The target is a DprA winged helix domain-containing protein from Enterobacterales.

Target sequence: MIKQTDMTIKACDILEMISQTTGKNIIEIVSESKLSYESCEFLLTQLEMAELILKQDDFYKRTSKRID

Starting minibinder: SSLLIKFLTARLKRKIAKMKLFIRLLKDYTISLKKGGEMTEEIIEDLRENVKWGRNYIRQNIEEAKKNGMSGKLIKELESLLEKVDVVEDIVDN

In silico complex, binder last:
Amino acid sequence: MIKQTDMTIKACDILEMISQTTGKNIIEIVSESKLSYESCEFLLTQLEMAELILKQDDFYKRTSKRID
Amino acid sequence: SSLLIKFLTARLKRKIAKMKLFIRLLKDYTISLKKGGEMTEEIIEDLRENVKWGRNYIRQNIEEAKKNGMSGKLIKELESLLEKVDVVEDIVDN
């Protein structure tokens, strides 16, 4: 079983940009991360699969789930 | 109840869609890096870790789907995703 602590440094960096209250779209995340659009899409998809973020109307927000 | 099964089925279908997207993005990213001559040892190992992560995520969902009594059709769809992950792994390694 994959532990959430095994997430890459880049995925953790993306996660730290996203709050529970203020949503960010993909364009904002790409600009702030200085990663490629493709890398951000991939990392955001991974974070969604882990249920650490959710996408609502093109905006990403953190869930209440914690990384142990 | 039939409502619980409908809810769990809908959730699993959404997860399958995300798994397909993950696999497609990982594959496309790998191909792009190979085309650009950017496949360093560090990048290859990072890609391998993501392949491993995706495979384990899909395996966990297969076990959960079986436990929840999901249809054989859905379980077979999940199993086909493992084959797609194997294709991506081959692209990373070759």

All structures and outcomes here come from computed predictions, not from measurements of binding.

Problem: What does K15F/L26V/N50I/N56F do to the starting binder, our first parent sequence?

Solution: The variant ranks lower. In the parent, binder L26 and N50 rest against target F42, and N50 hydrogen-bonds to target Q46. Isoleucine's side chain cannot make that bond, a possible cost, though the variant has no reliable pose to inspect.

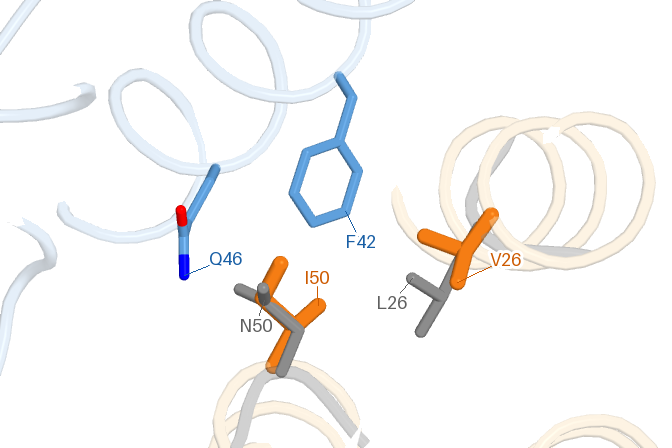
N50I and L26V are overlaid on the parent's pose near target F42 and Q46, with old side chains gray, new ones orange and target residues blue. Here and below, any dashes link polar atoms that lie close in one sampled model; some don't hold up in repeat predictions, and the text doesn't count them.

Problem: How does R11K/K15Y/K18Y/L25F compare with the same parent?

Solution: It ranks far lower. Binder R11 and K18 originally form salt bridges with target E51 and E48, respectively. Tyrosine removes the charge at 18, and phenylalanine may crowd the spot where L25 meets target E41 and F42, but the new arrangement is uncertain.

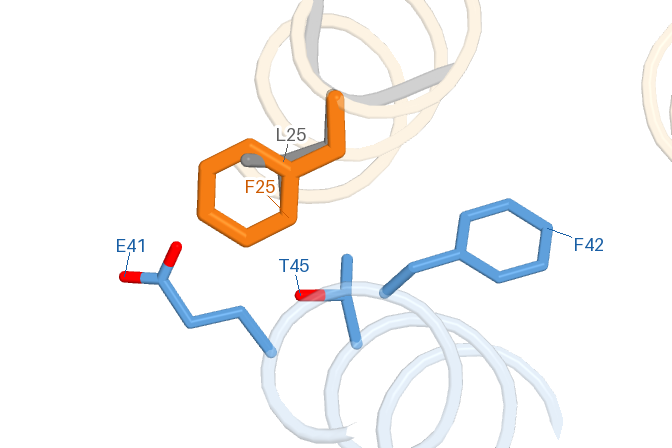
L25F is overlaid on the parent's pose beside target E41, F42 and T45.

Problem: What comes of L21S/F22V/N50S?

Solution: These edits are computed to be strongly unfavorable. The parent's L21 lies against target T45, while its F22 spans target F42, Q46 and M49. Shrinking both, along with N50, probably hollows out the interface, and no dependable pose emerges.

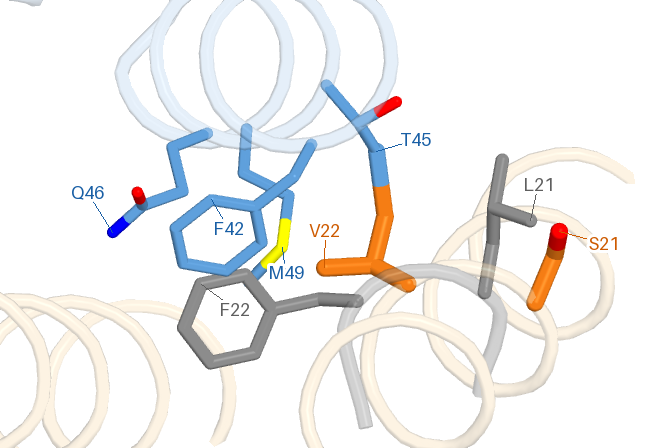
F22V and L21S appear with target F42, T45, Q46 and M49.

Problem: Where does F22V/W53S/Y57L land?

Solution: Much lower than the parent sequence. On the binder's second helix, W53 covers target Q46 and M49, and Y57 hydrogen-bonds to that methionine's backbone. Removing these rings together with F22 likely strips its aromatic cover, although the variant cannot be placed reliably.

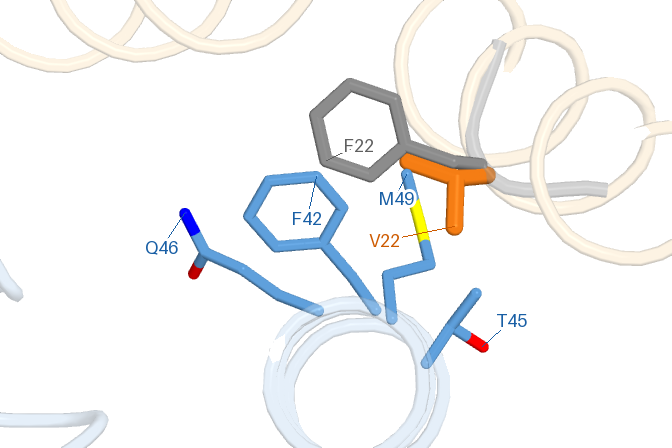
F22V is drawn on the parent's pose with target F42, T45, Q46 and M49.

Problem: How does L25I/N50V/Y57W/Q60V fare?

Solution: It ranks lower, so the starting sequence stays. Valine cannot reproduce binder N50's hydrogen bond to target Q46, and tryptophan may not reach the target M49 backbone as Y57 does. Without a trustworthy pose, both remain guesses.

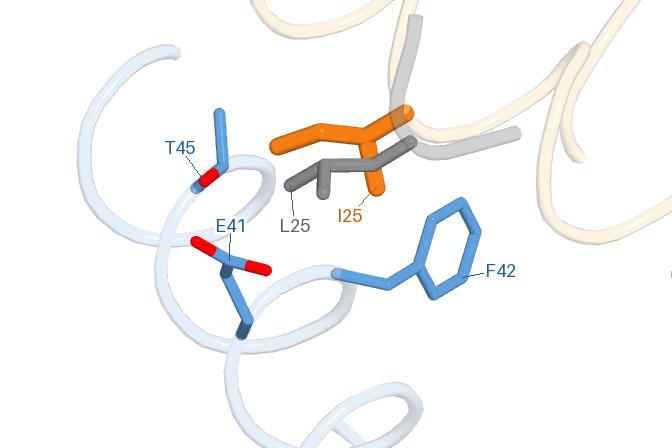
L25I is shown beside target E41, F42 and T45.

Problem: What is the effect of K18L/L25K/N68D?

Solution: The variant ranks higher and becomes the parent sequence. Binder position 18 gives up its salt bridge to target E48, but leucine still touches that residue and also reaches the hydrophobic target M49. Binder K25 keeps the packing against target E41 and F42 and adds a salt bridge to E41. Position 68 makes no consistent contact before or after. The pose also shifts, and no single edit can take the credit.

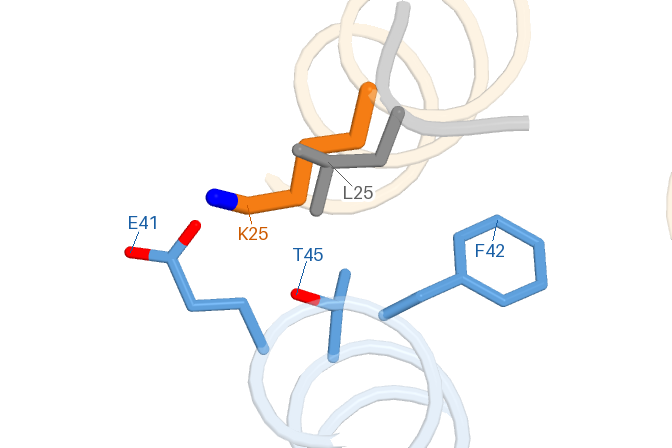
L25K appears with target E41, F42 and T45.

Problem: How does this parent respond to K15R/M19Y/Y29A/W53L?

Solution: The set is computed to be very unfavorable. In the shifted parent, binder K15 pairs with target E51, Y29 leans on target E38, and W53 sits among target I2, M7, Q46 and M49. The variant's placement is unclear, but losing those broad rings plausibly sacrifices buried surface.

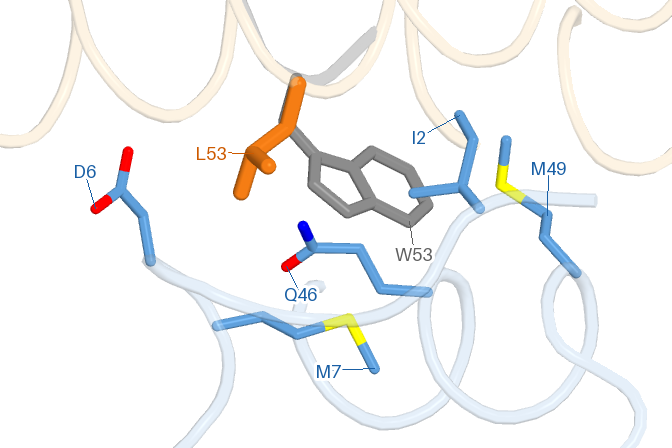
W53L is overlaid on the parent's pose near target I2, D6, M7, Q46 and M49.

Problem: What about M19I/F22M/Y29L?

Solution: This variant ranks lower. Binder M19 only grazes target M49, so the aromatic positions seem likelier causes. Methionine and leucine are hydrophobic but lack the flat faces that F22 and Y29 present to the target. No convincing pose is available to check this.

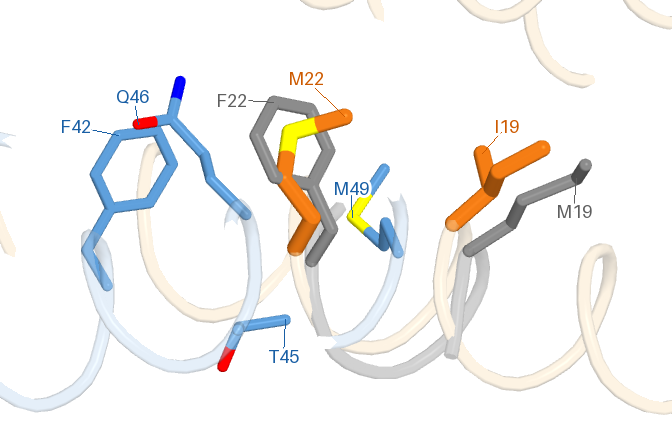
F22M and M19I are shown with target F42, T45, Q46 and M49.

Problem: Which way does F22V/D46E/N56D move the ranking?

Solution: It ranks far lower. Valine probably cannot fill binder F22's space, and glutamate, despite keeping the charge, may alter the salt bridge from binder D46 to target K10. N56 has no stable contact to lose. The new geometry is unresolved.

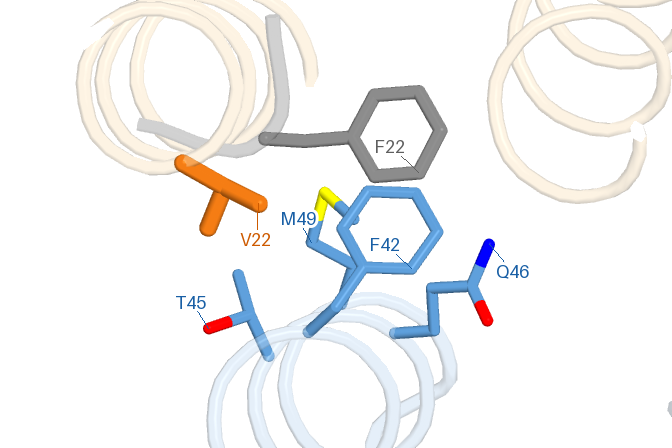
F22V appears beside target F42, T45, Q46 and M49.

Problem: What happens with L18I/F22L/D46Q?

Solution: The edits are computed to be highly unfavorable. Glutamine lacks the charge that pairs with target K10, while the other edits reshape the binder's surface around target M49. No firm pose results, but hydrophobicity alone may be insufficient at binder positions 18 and 22.

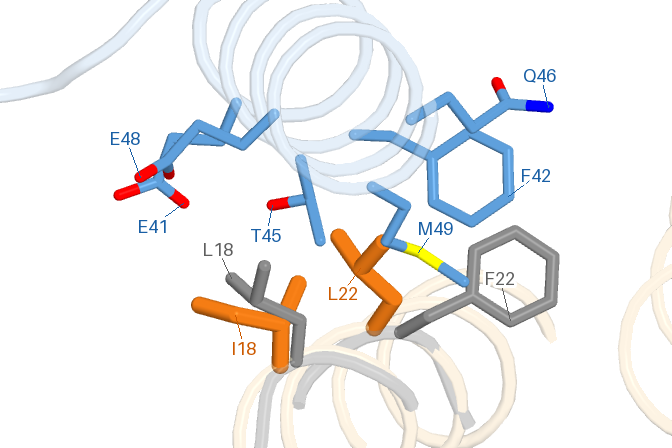
F22L and L18I are drawn on the parent's pose with target F42, T45, Q46, E48 and M49.

Problem: How does L21Y/Y29L/Y57L compare?

Solution: It ranks lower. Binder Y21 keeps the contact with target T45 and hydrogen-bonds to target E41, but the pose moves and K25 loses its salt bridge there. Position 29 trades target E38 for M1. Binder L57 still touches target M49, without the backbone hydrogen bond or the contact with target I2. A new salt bridge from binder R14 to target E48 brings that arginine near the like-charged target K55. The gains apparently do not cover the losses.

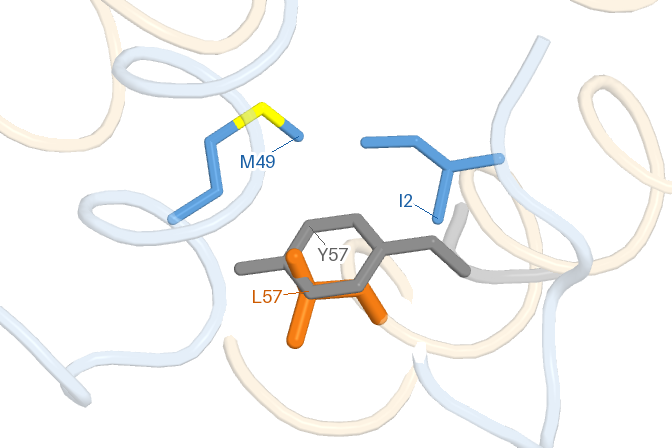
Y57L is shown with target I2 and M49.

Problem: What does L18V/Y29Q/E64W do?

Solution: The variant ranks much lower. Valine shortens the side chain reaching target E48 and M49, glutamine replaces the ring against target E38, and tryptophan replaces binder E64, which hydrogen-bonds to the target M1 backbone. Any of these could matter, and the pose is too uncertain to say more.

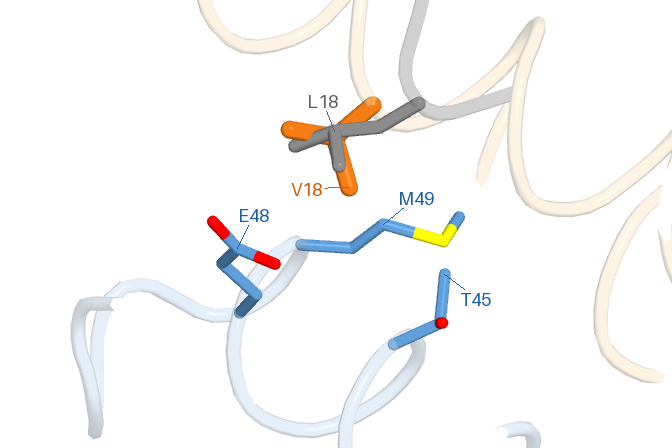
L18V appears with target T45, E48 and M49.

Problem: Where does R11Y/K25L/L26V/Q60L land?

Solution: It ranks far higher and is carried forward as the parent sequence. Binder Y11 replaces a salt bridge to target E51 with a hydrogen bond and packing. Position 25 returns to leucine, losing its salt bridge but staying against target E41 and F42. V26 still meets target F42, while L60 only brushes target M1 and I2.

Elsewhere, binder F22 gains contact with target T45, and Y29 reaches target F42 and hydrogen-bonds to target S36. A closer fit around target F42 may explain the gain, though the edits are not separated. L26V also appears in an earlier, lower-ranking variant, so it is no guarantee by itself.

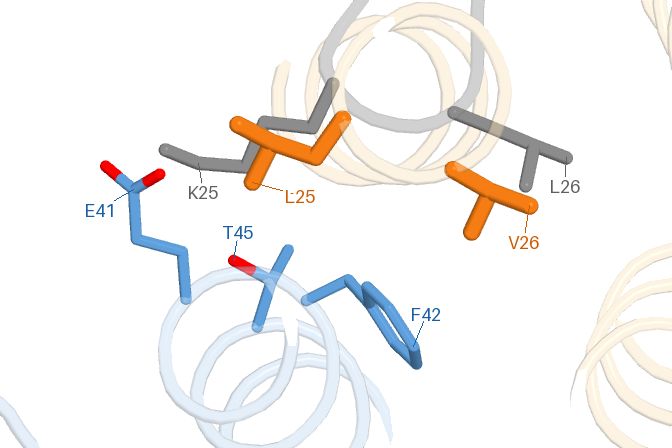
K25L and L26V are shown beside target E41, F42 and T45.

Problem: What follows from M19R/L25R/Y57N?

Solution: This combination is computed to be strongly unfavorable. Binder R19 hydrogen-bonds to the target M49 backbone, and R25 adds a salt bridge to target E41 and hydrogen bonds to its backbone and to target T45. However, N57 lacks tyrosine's bond to the target M49 backbone, binder Y29 loses its bonds to target S36 and S39, and binder E49 leaves target T8. New polar contacts seem a poor trade when established ones are disturbed.

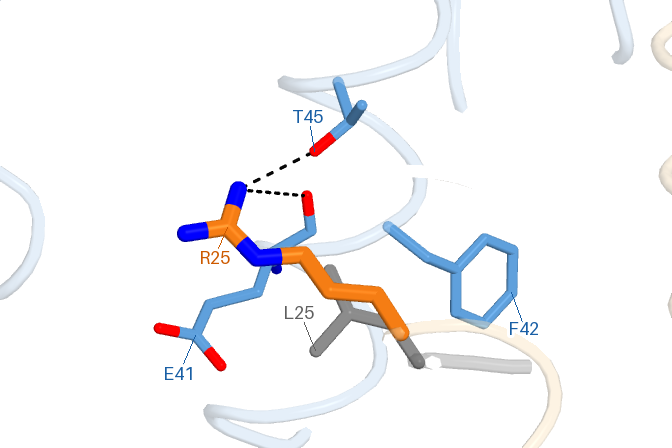
L25R appears with target E41, F42 and T45.

Problem: How does Y11K/Y29R/N50H/N56G fare?

Solution: It ranks far lower. Arginine is unlikely to copy binder Y29, which bonds to target S36 and S39 while lying against target E38 and F42. The contacts of Y11 and N50 are also at risk, and glycine may loosen the second helix. No reliable pose settles the matter.

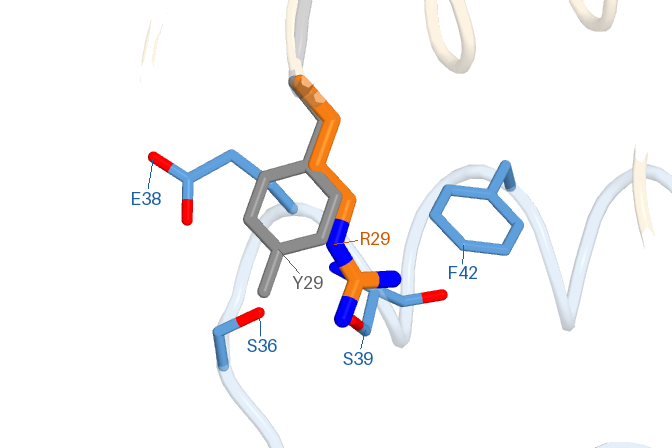
Y29R is overlaid on the parent's pose near target S36, E38, S39 and F42.

Problem: What is the effect of L18M/F22H/D46K?

Solution: The variant ranks much lower. Histidine puts a smaller, more polar ring at the center of the interface, and lysine at binder position 46 could repel target K10, which aspartate attracts. Both are inferences from the parent, since the variant's placement is doubtful.

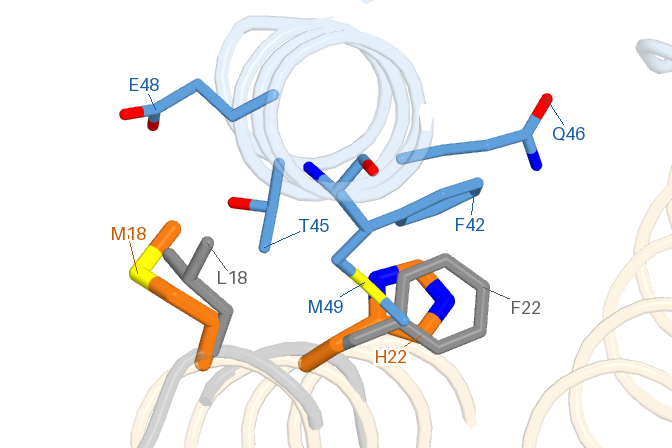
F22H and L18M are drawn on the parent's pose with target F42, T45, Q46, E48 and M49.

Problem: What comes of Y11Q/L18E/N50D/Y57Q?

Solution: These edits are computed to be very unfavorable. They remove the tyrosine rings against target E51 and M49 and add negative charge, including at binder position 18 beside target E48. Repulsion and lost packing are plausible causes, though there is no credible pose to confirm them.

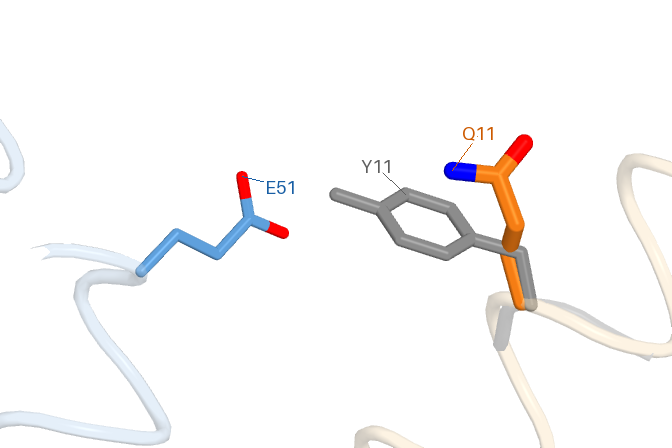
Y11Q is overlaid on the parent's pose beside target E51.

The best design overall is the R11Y/K25L/L26V/Q60L variant. It differs from the start by R11Y/K18L/L26V/Q60L/N68D, ranks far higher, and has a confidently predicted interface.

Final sequence: SSLLIKFLTAYLKRKIALMKLFIRLVKDYTISLKKGGEMTEEIIEDLRENVKWGRNYIRLNIEEAKKDGMSGKLIKELESLLEKVDVVEDIVDN

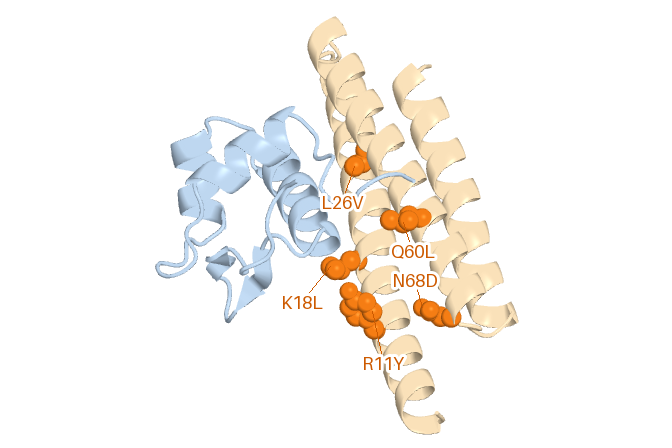
The whole final complex shows the target in pale blue and the binder in pale orange, with side chains that differ from the start as orange spheres.

The predictions favor a hydrophobic first helix laid along the target helix from E41 to M49. Binder F22 sits at the center, surrounded by leucines at 18, 21 and 25 and valine at 26. From the second helix, binder L47 meets target F42, while the aromatic W53 and Y57 cover target M49 and hydrogen-bond to the target backbone.

Around that core, they favor side chains that combine packing with a polar contact: binder Y11 at target E51, Y29 at target S36 and S39, N50 at target Q46, E49 at target T8 and the I9 backbone, and an acidic D46 at target K10.

They disfavor sets of edits that replace binder F22, Y29, N50, W53 or Y57, or that put like charges opposite target K10 or E48. Extra salt bridges do not reliably improve predicted binding. Because every variant carries several edits, these preferences describe a well-fitted surface more securely than any one residue.